# Fitting a minibinder to a peroxiredoxin-family surface

A binder at this site had to cover nonpolar side chains while accommodating the polar and charged groups beside them. The target, an alkyl hydroperoxide reductase subunit C/thiol specific antioxidant domain-containing protein, presented alanine, tyrosine, isoleucine and valine along one helical stretch, and asparagine, lysine and arginine along another.

Target sequence: MKKRQFLQLAAGGLCLGGLGVLGSSQAQAPASSASSVSSSASAPQTELELLEHSLSGVDANGKKLALTDFPKQTVLVSFFTAGCNLCNHDLKLMREFYVRNVKRNFILLGISMDQNKADFDAYNQIVSVTVPKEQRFPILWRNAPGHKDSFGTIAKQPTHFVLDRKRHILLRREGTFQPNDWDMLWEWLDA

Starting 64-residue minibinder: QETEEEMRERFRKELEAYNKGEVKKPPDVLLYASIQGVSGPYSEEEMDEIIDALVKHLKEKEKQ

All structures and binding outcomes here came from computational prediction, not measurement. Each trial applied several replacements to the baseline, the best binder up to that point.

## Trial 1: L31F+Q36R+K61R

Binder L31, in helix 2, rested against target A82, A122 and I126. Binder Q36 grazed target K92 and T130, while K61, in binder helix 3, met target V129.

Applied to this binder, the set was predicted to be highly detrimental to binding. No reliable complex emerged. Phenylalanine's rigid ring may have fitted poorly in leucine's place, but its effect was not isolated.

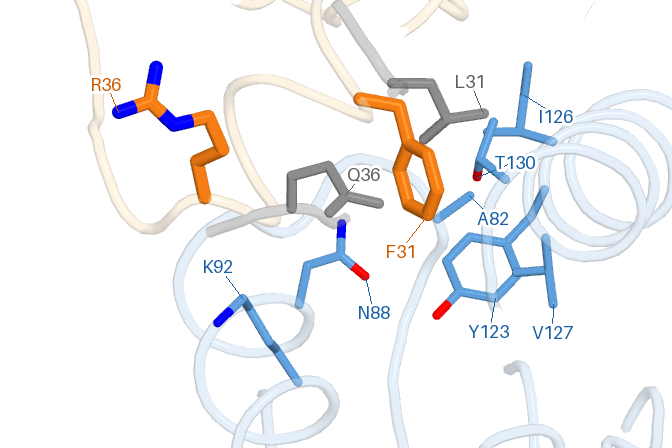
L31F+Q36R overlaid on the baseline pose, with old side chains gray, new ones orange, and target residues including A82, K92 and I126 blue. Dashes in these pictures mark polar contacts in a single prediction; only those that persist from model to model count as bonds in the text.

## Trial 2: Y18T+L31N+S34G+G37V

Near the nonpolar contacts of binder L31, S34 hydrogen-bonded to target N85 and N88. Binder Y18 brushed target N85, and the binder's loop residue G37 brushed target H89 and K92.

Predicted affinity diminished versus the baseline, and the binder's placement became uncertain. Glycine lacks serine's hydroxyl and asparagine offers little nonpolar surface, so both kinds of contact plausibly suffered.

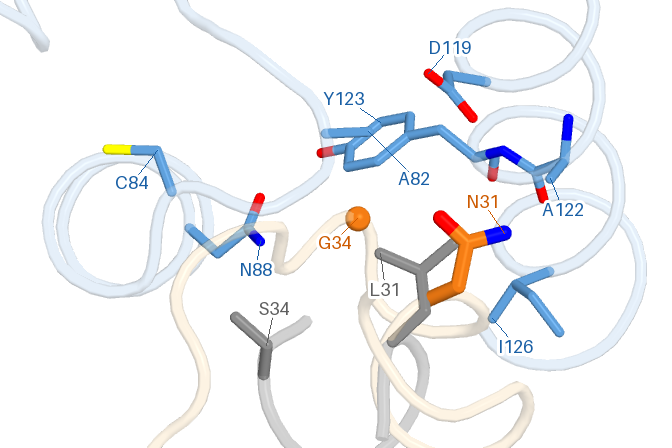
S34G+L31N on the baseline pose, with target A82, N88 and I126.

## Trial 3: L31I+S34V+L58V+K61F

Binder L31 covered the target's nonpolar patch and S34 engaged its asparagines. Binder K61 and, faintly, L58 touched target V129.

With these replacements, modelled binding went down, leaving no dependable pose. Valine cannot make serine's side-chain hydrogen bonds, and three new β-branched residues may have strained the helices.

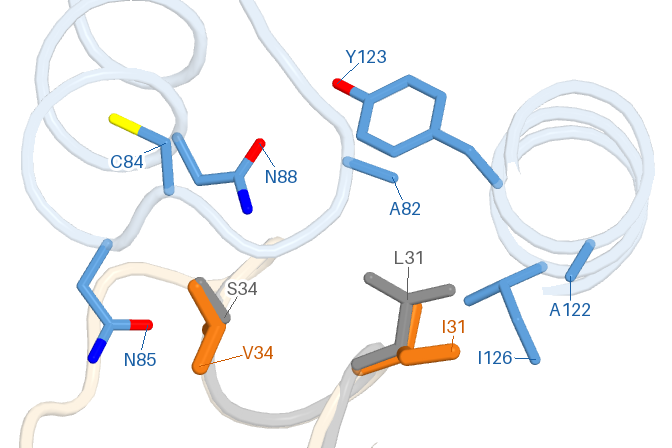
L31I+S34V on the baseline pose, with target N85, N88 and I126.

## Trial 4: Q36M+H57A+K59L

Binder Q36 skimmed target K92 and T130, and binder H57 leaned on T130. Binder K59 had no lasting contact.

The predicted call was little change in binding, so the baseline stayed. M36 remained peripheral, binder A57 and L58 settled against target V129, and binder K25 lost its salt bridge to target D119. The gains and losses may have cancelled.

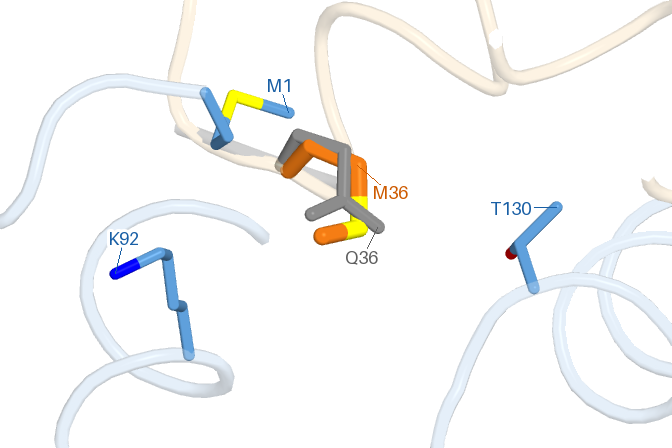
Q36M with target K92 and T130.

## Trial 5: D28H+L31F+L58K

Binder D28 and L31 both lay against target I126, while binder L58 just reached target V129.

This combination was predicted to be severely detrimental to binding and gave no trustworthy pose. A second setback involving L31F strengthened suspicion of the ring, although D28H and L58K also altered shape and charge.

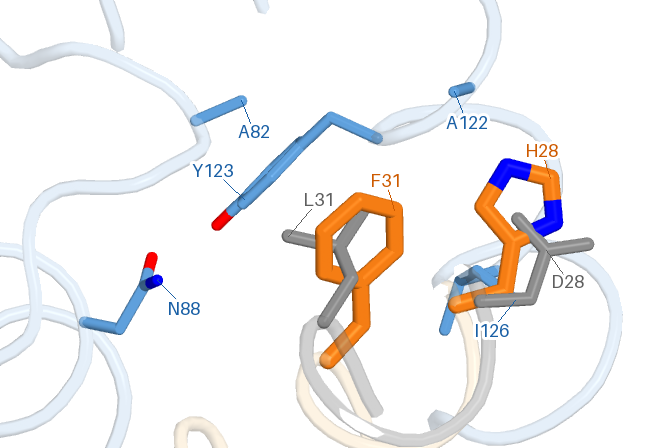
L31F+D28H on the baseline pose, with target A82, A122 and I126.

## Trial 6: P26I+D48E+H57A+E62A

Of these binder residues, only H57 held a steady contact, with target T130.

Predicted affinity was roughly retained, and the replacements were not kept. I26 grazed target G83, and A57 grazed target V129 and T130. As in trial 4, binder L58 gained target V129 while K25 lost its salt bridge, suggesting that the shared H57A allowed a small rearrangement.

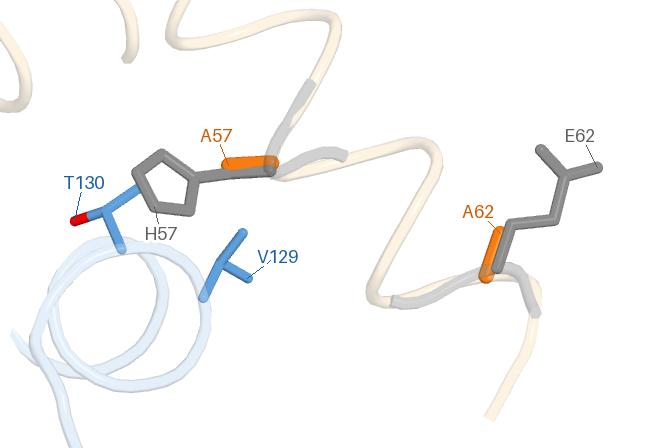
H57A+E62A with target V129 and T130.

## Trial 7: Y32P+Q36W+G37E

Binder Y32 lay across target I126 and T130, and binder Q36 and G37 both lightly touched target K92.

With these changes, computed binding fell sharply, and no clear docking remained. Proline removes both the aromatic ring and a backbone hydrogen-bond donor, making disruption of helix 2 one likely cause.

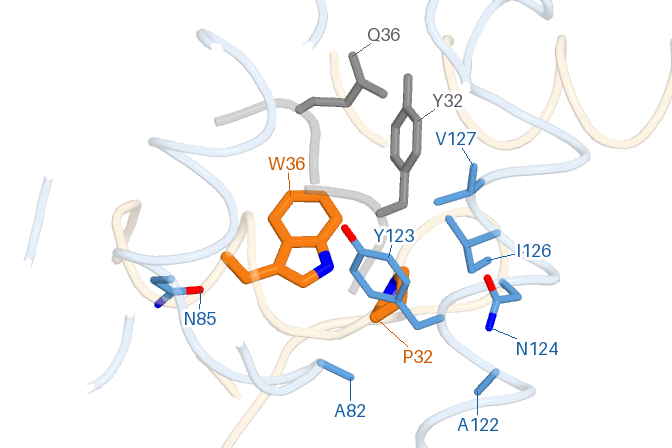
Y32P+Q36W on the baseline pose, with target Y123, I126 and V127.

## Trial 8: T3S+L54F+H57A

In binder helix 3, L54 scarcely reached target T130 and H57 rested on it. Binder T3 made no steady contact.

The predicted call was greatly enhanced binding, and this variant became the baseline. F54 pressed against target I126, a contact that binder Y32 gave up. Binder A57 and L58 met target V129, and binder Q36 hydrogen-bonded to target T130. Because H57A had appeared in two neutral sets, phenylalanine's longer nonpolar reach seemed the likeliest contributor, though the replacements may have cooperated.

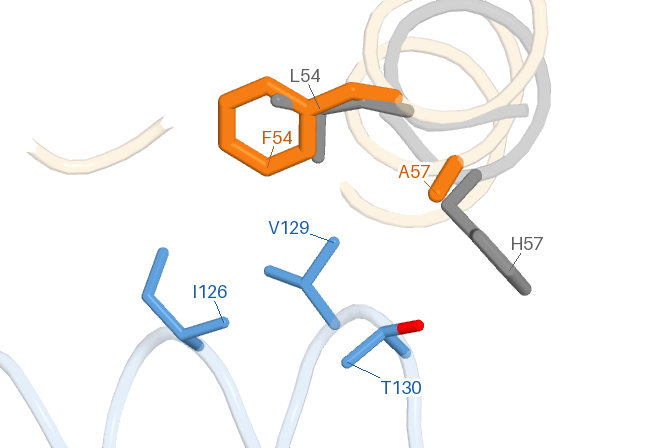
H57A+L54F with target I126, V129 and T130.

## Trial 9: L31F+Y32Q+S34T

Along binder helix 2, L31 occupied the nonpolar patch, Y32 touched target T130, and S34 bonded to target N85 and N88.

Applied to the new baseline, the trio was predicted to be strongly detrimental to binding. No pose was convincing. Threonine kept a hydroxyl, so its added methyl, the ring at 31 or the loss of tyrosine could have been responsible.

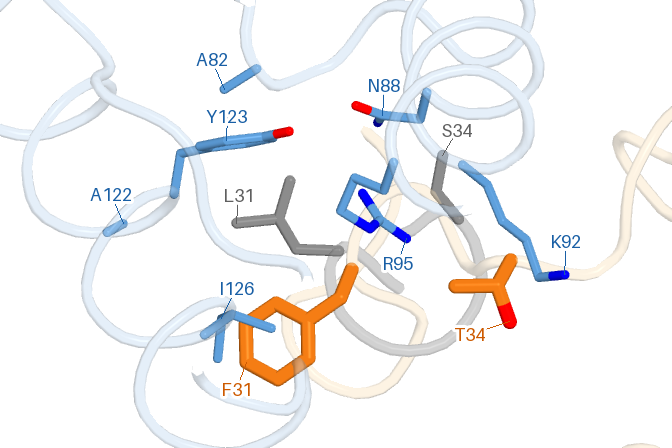
L31F+S34T on the baseline pose, with target A82, N88 and I126.

## Trial 10: L31K+Q36H+F54W+L58Q

Binder L31 and F54 shared target I126, binder Q36 bonded to target T130, and binder L58 contacted target V129.

Expected affinity dropped far below the baseline, with no settled binding geometry. Exchanging two leucines for polar residues may have eroded the nonpolar face, and tryptophan may have crowded it.

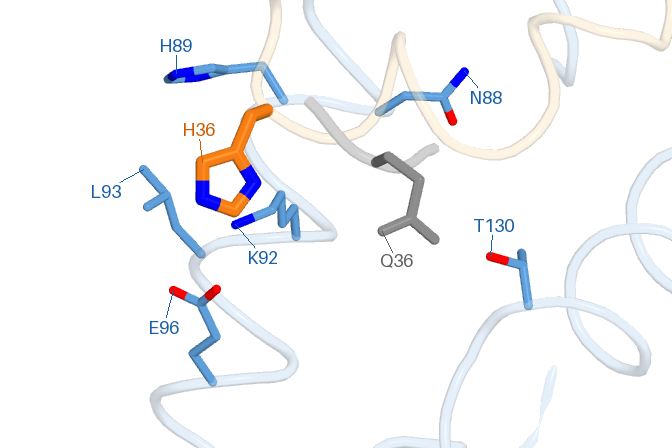
Q36H on the baseline pose, with target H89, K92 and T130.

## Trial 11: F54I+A57S+L58F+K61Y

Binder F54 sat against target I126, while binder A57, L58 and K61 gathered around target V129.

After these replacements, predicted binding went down steeply. The binder shifted, I54 only brushed target T130, and Q36 lost its hydrogen bond. S57, F58 and Y61 all contacted target V129, and F58 also reached target I126. Rings farther along helix 3 apparently could not substitute for the earlier arrangement.

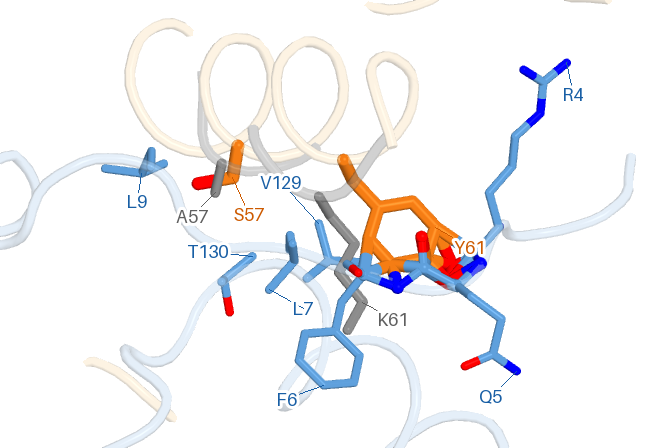
K61Y+A57S with target V129, T130 and N-terminal residues including F6, the old binder overlaid on the new pose.

## Trial 12: P26I+Q36M+V55A+E62A

Binder P26 grazed target G83, and binder Q36 hydrogen-bonded to target T130. Binder V55 and E62 lacked steady contacts.

The predicted call was reduced binding. In a shifted pose, M36 lay against target T130 and V131, binder F54 gained target T130, and K25 lost its salt bridge. The extra nonpolar contact perhaps failed to offset the shift. Q36M had belonged to a neutral set earlier, so context probably mattered.

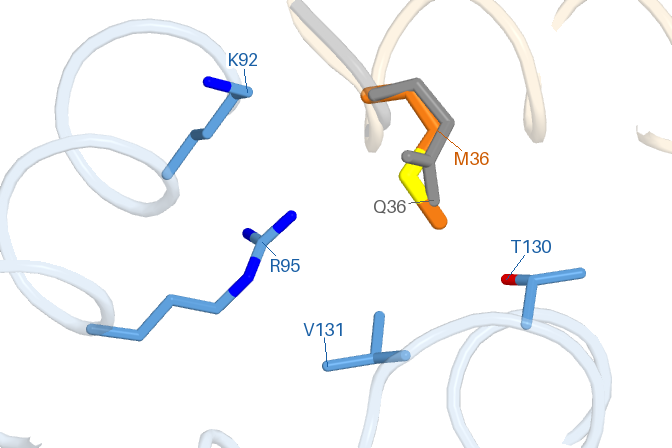
Q36M with target K92, R95, T130 and V131.

## Trial 13: D28F+I35D+F54W

Binder I35 nestled against target Y123 and I126 and made a backbone hydrogen bond to target R95. Binder D28 and F54 also touched I126.

Together, the replacements were predicted to be very detrimental to binding, and the complex was poorly defined. Burying aspartate where isoleucine had been would carry a heavy desolvation cost, though the two bulkier residues could also have interfered.

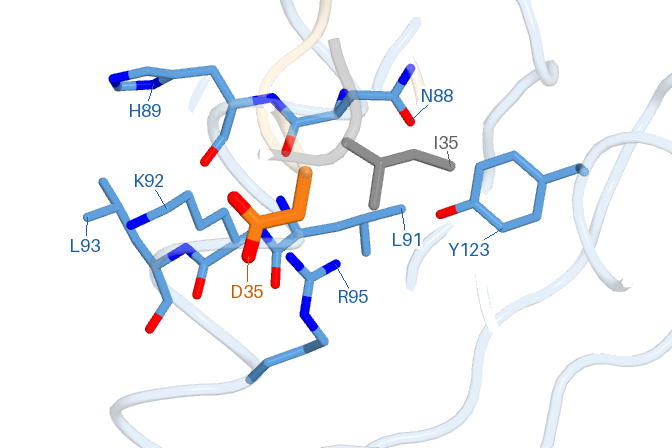
I35D on the baseline pose, with target K92, R95 and Y123.

## Trial 14: L31I+A57N+K61R

Binder L31 touched target A82, A122 and I126, and binder A57 and K61 adjoined target V129.

Modelled affinity was greatly diminished versus the baseline, without reliable contacts to explain why. Isoleucine branches nearer the backbone than leucine and may have fitted differently, while asparagine may have been a poor neighbour for the target's valine.

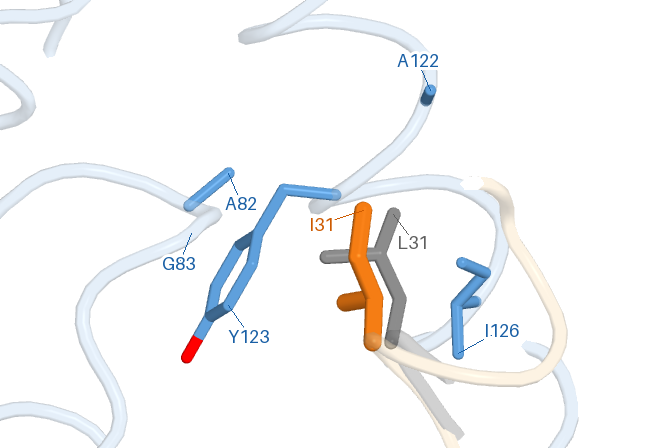
L31I with target A82, A122 and I126.

## Trial 15: Y18H+S34T+I35W+A57I

Binder Y18 skimmed target N85, to which binder S34 was hydrogen-bonded. Binder I35 met target Y123 and I126, and binder A57 met target V129.

With this set in place, computed binding went far down, and the pose was doubtful. Three interface side chains grew at once, making crowding a reasonable guess.

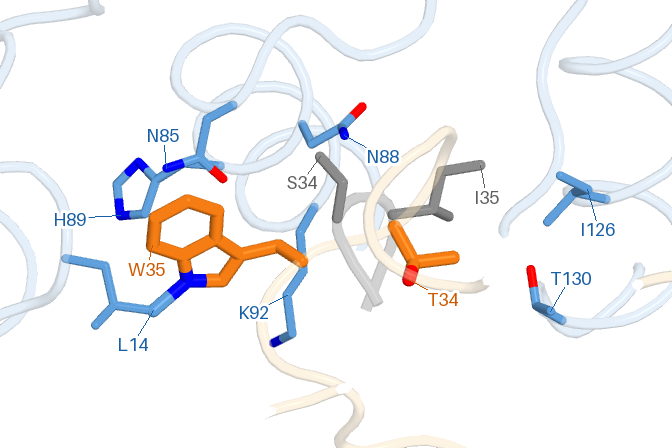
I35W+S34T with target N85, N88 and I126.

## Trial 16: L31D+Q36W+F54A

Binder L31 and F54 covered target I126, beside the hydrogen bond from binder Q36 to target T130.

The predicted call was much weaker binding, with no credible pose. A short carboxylate and a methyl group probably covered the nonpolar patch poorly, and tryptophan may have added a clash.

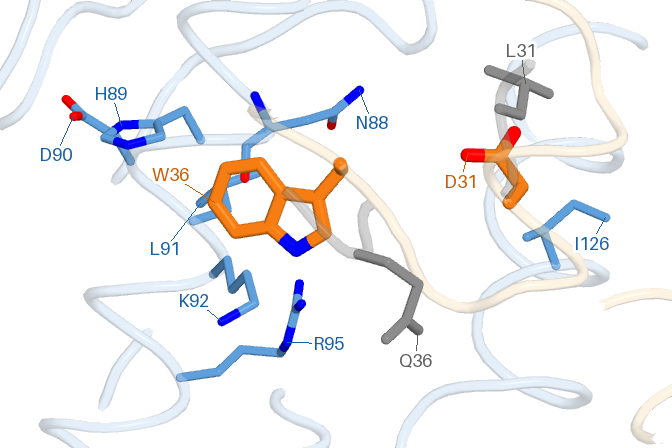
Q36W+L31D on the baseline pose, with target K92, R95 and I126.

## Trial 17: L30V+A53K+K59L+E62A

None of these binder residues, L30 in helix 2 and the rest in helix 3, steadily touched the target.

Applied to this binder, the set was predicted to be beneficial for binding, and it was carried forward. The new residues made no steady contacts either. However, binder L31 gained target Y123, Y32 regained target I126, and F54 gained target T130, while Q36 lost its hydrogen bond and L58 its hold on target V129. The helices may have settled differently, but no single replacement could be credited.

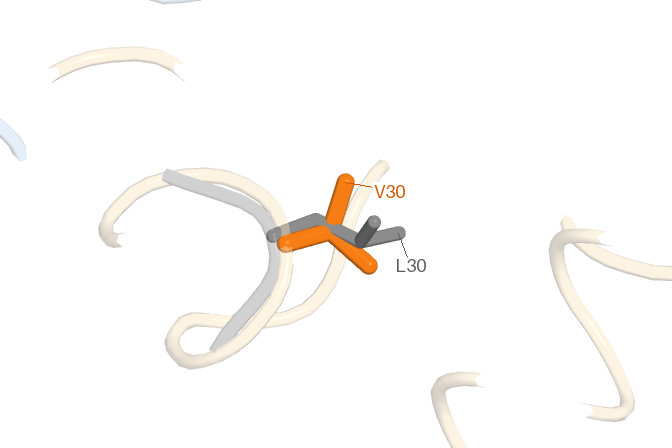
L30V, with no target residue near enough to be drawn.

## Trial 18: L31R+Q36E+K61Q

Binder L31 contacted target A82, A122, Y123 and I126. Binder Q36 brushed target K92, T130 and V131, and binder K61 rested on target V129.

Predicted affinity was about the same, so the baseline stood. R31 kept contact with target A122 and formed a salt bridge to target D119, which binder K25 released. E36 paired with target K92 and R95, Q61 stayed on target V129, and binder S34 lost its packing against target N88. The new charge pairs plausibly compensated for lost nonpolar contact.

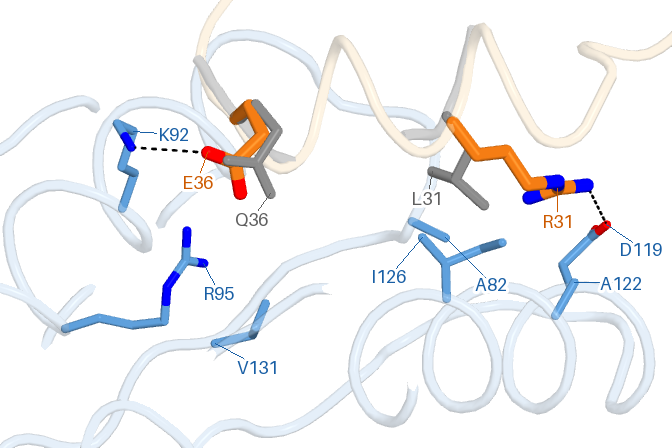
L31R+Q36E with target K92, R95, D119 and A122.

## The resulting design and what the predictions favor

The best design came from trial 17 and carried T3S+L30V+A53K+L54F+H57A+K59L+E62A. It was predicted to bind far better than the starting binder, through a confidently modelled interface.

Final sequence: QESEEEMRERFRKELEAYNKGEVKKPPDVVLYASIQGVSGPYSEEEMDEIIDKFVKALLEKAKQ

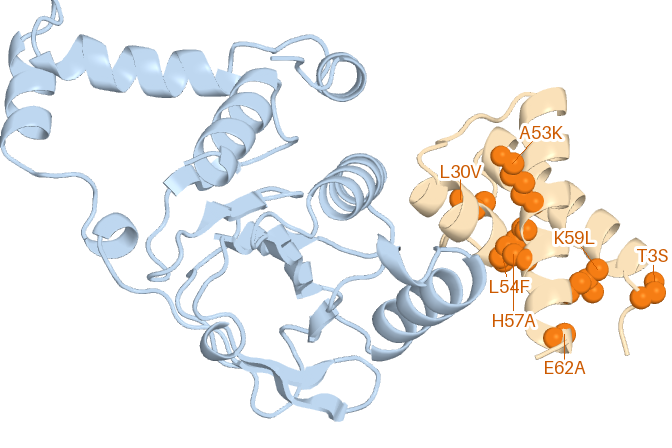
The whole final complex, with the target pale blue, the binder pale orange and side chains that differ from the start as orange spheres.

The predictions favor a binder whose helix 2 covers the patch around target I126, using aliphatic L31 and I35 supported by D28 and aromatic Y32. A small hydroxyl side chain at binder position 34 suits target N85 and N88, with binder S39 also against N85. On helix 3, they favor phenylalanine at 54 near target T130, paired with a small alanine at 57, and a flexible chain such as K61 against target V129. The salt bridge from binder K25 and the hydrogen bond from Q36 appear dispensable, while positions outside the interface are worth varying.

Although no replacement was tested alone, the predictions disfavor sets that put phenylalanine, isoleucine, lysine or short polar residues at binder position 31, replace Y32, S34, I35 or F54, or put tryptophan at 36. Charge at 31 was tolerated only as arginine, reaching target D119 in a set that also paired binder E36 with target K92 and R95, and it brought no predicted gain.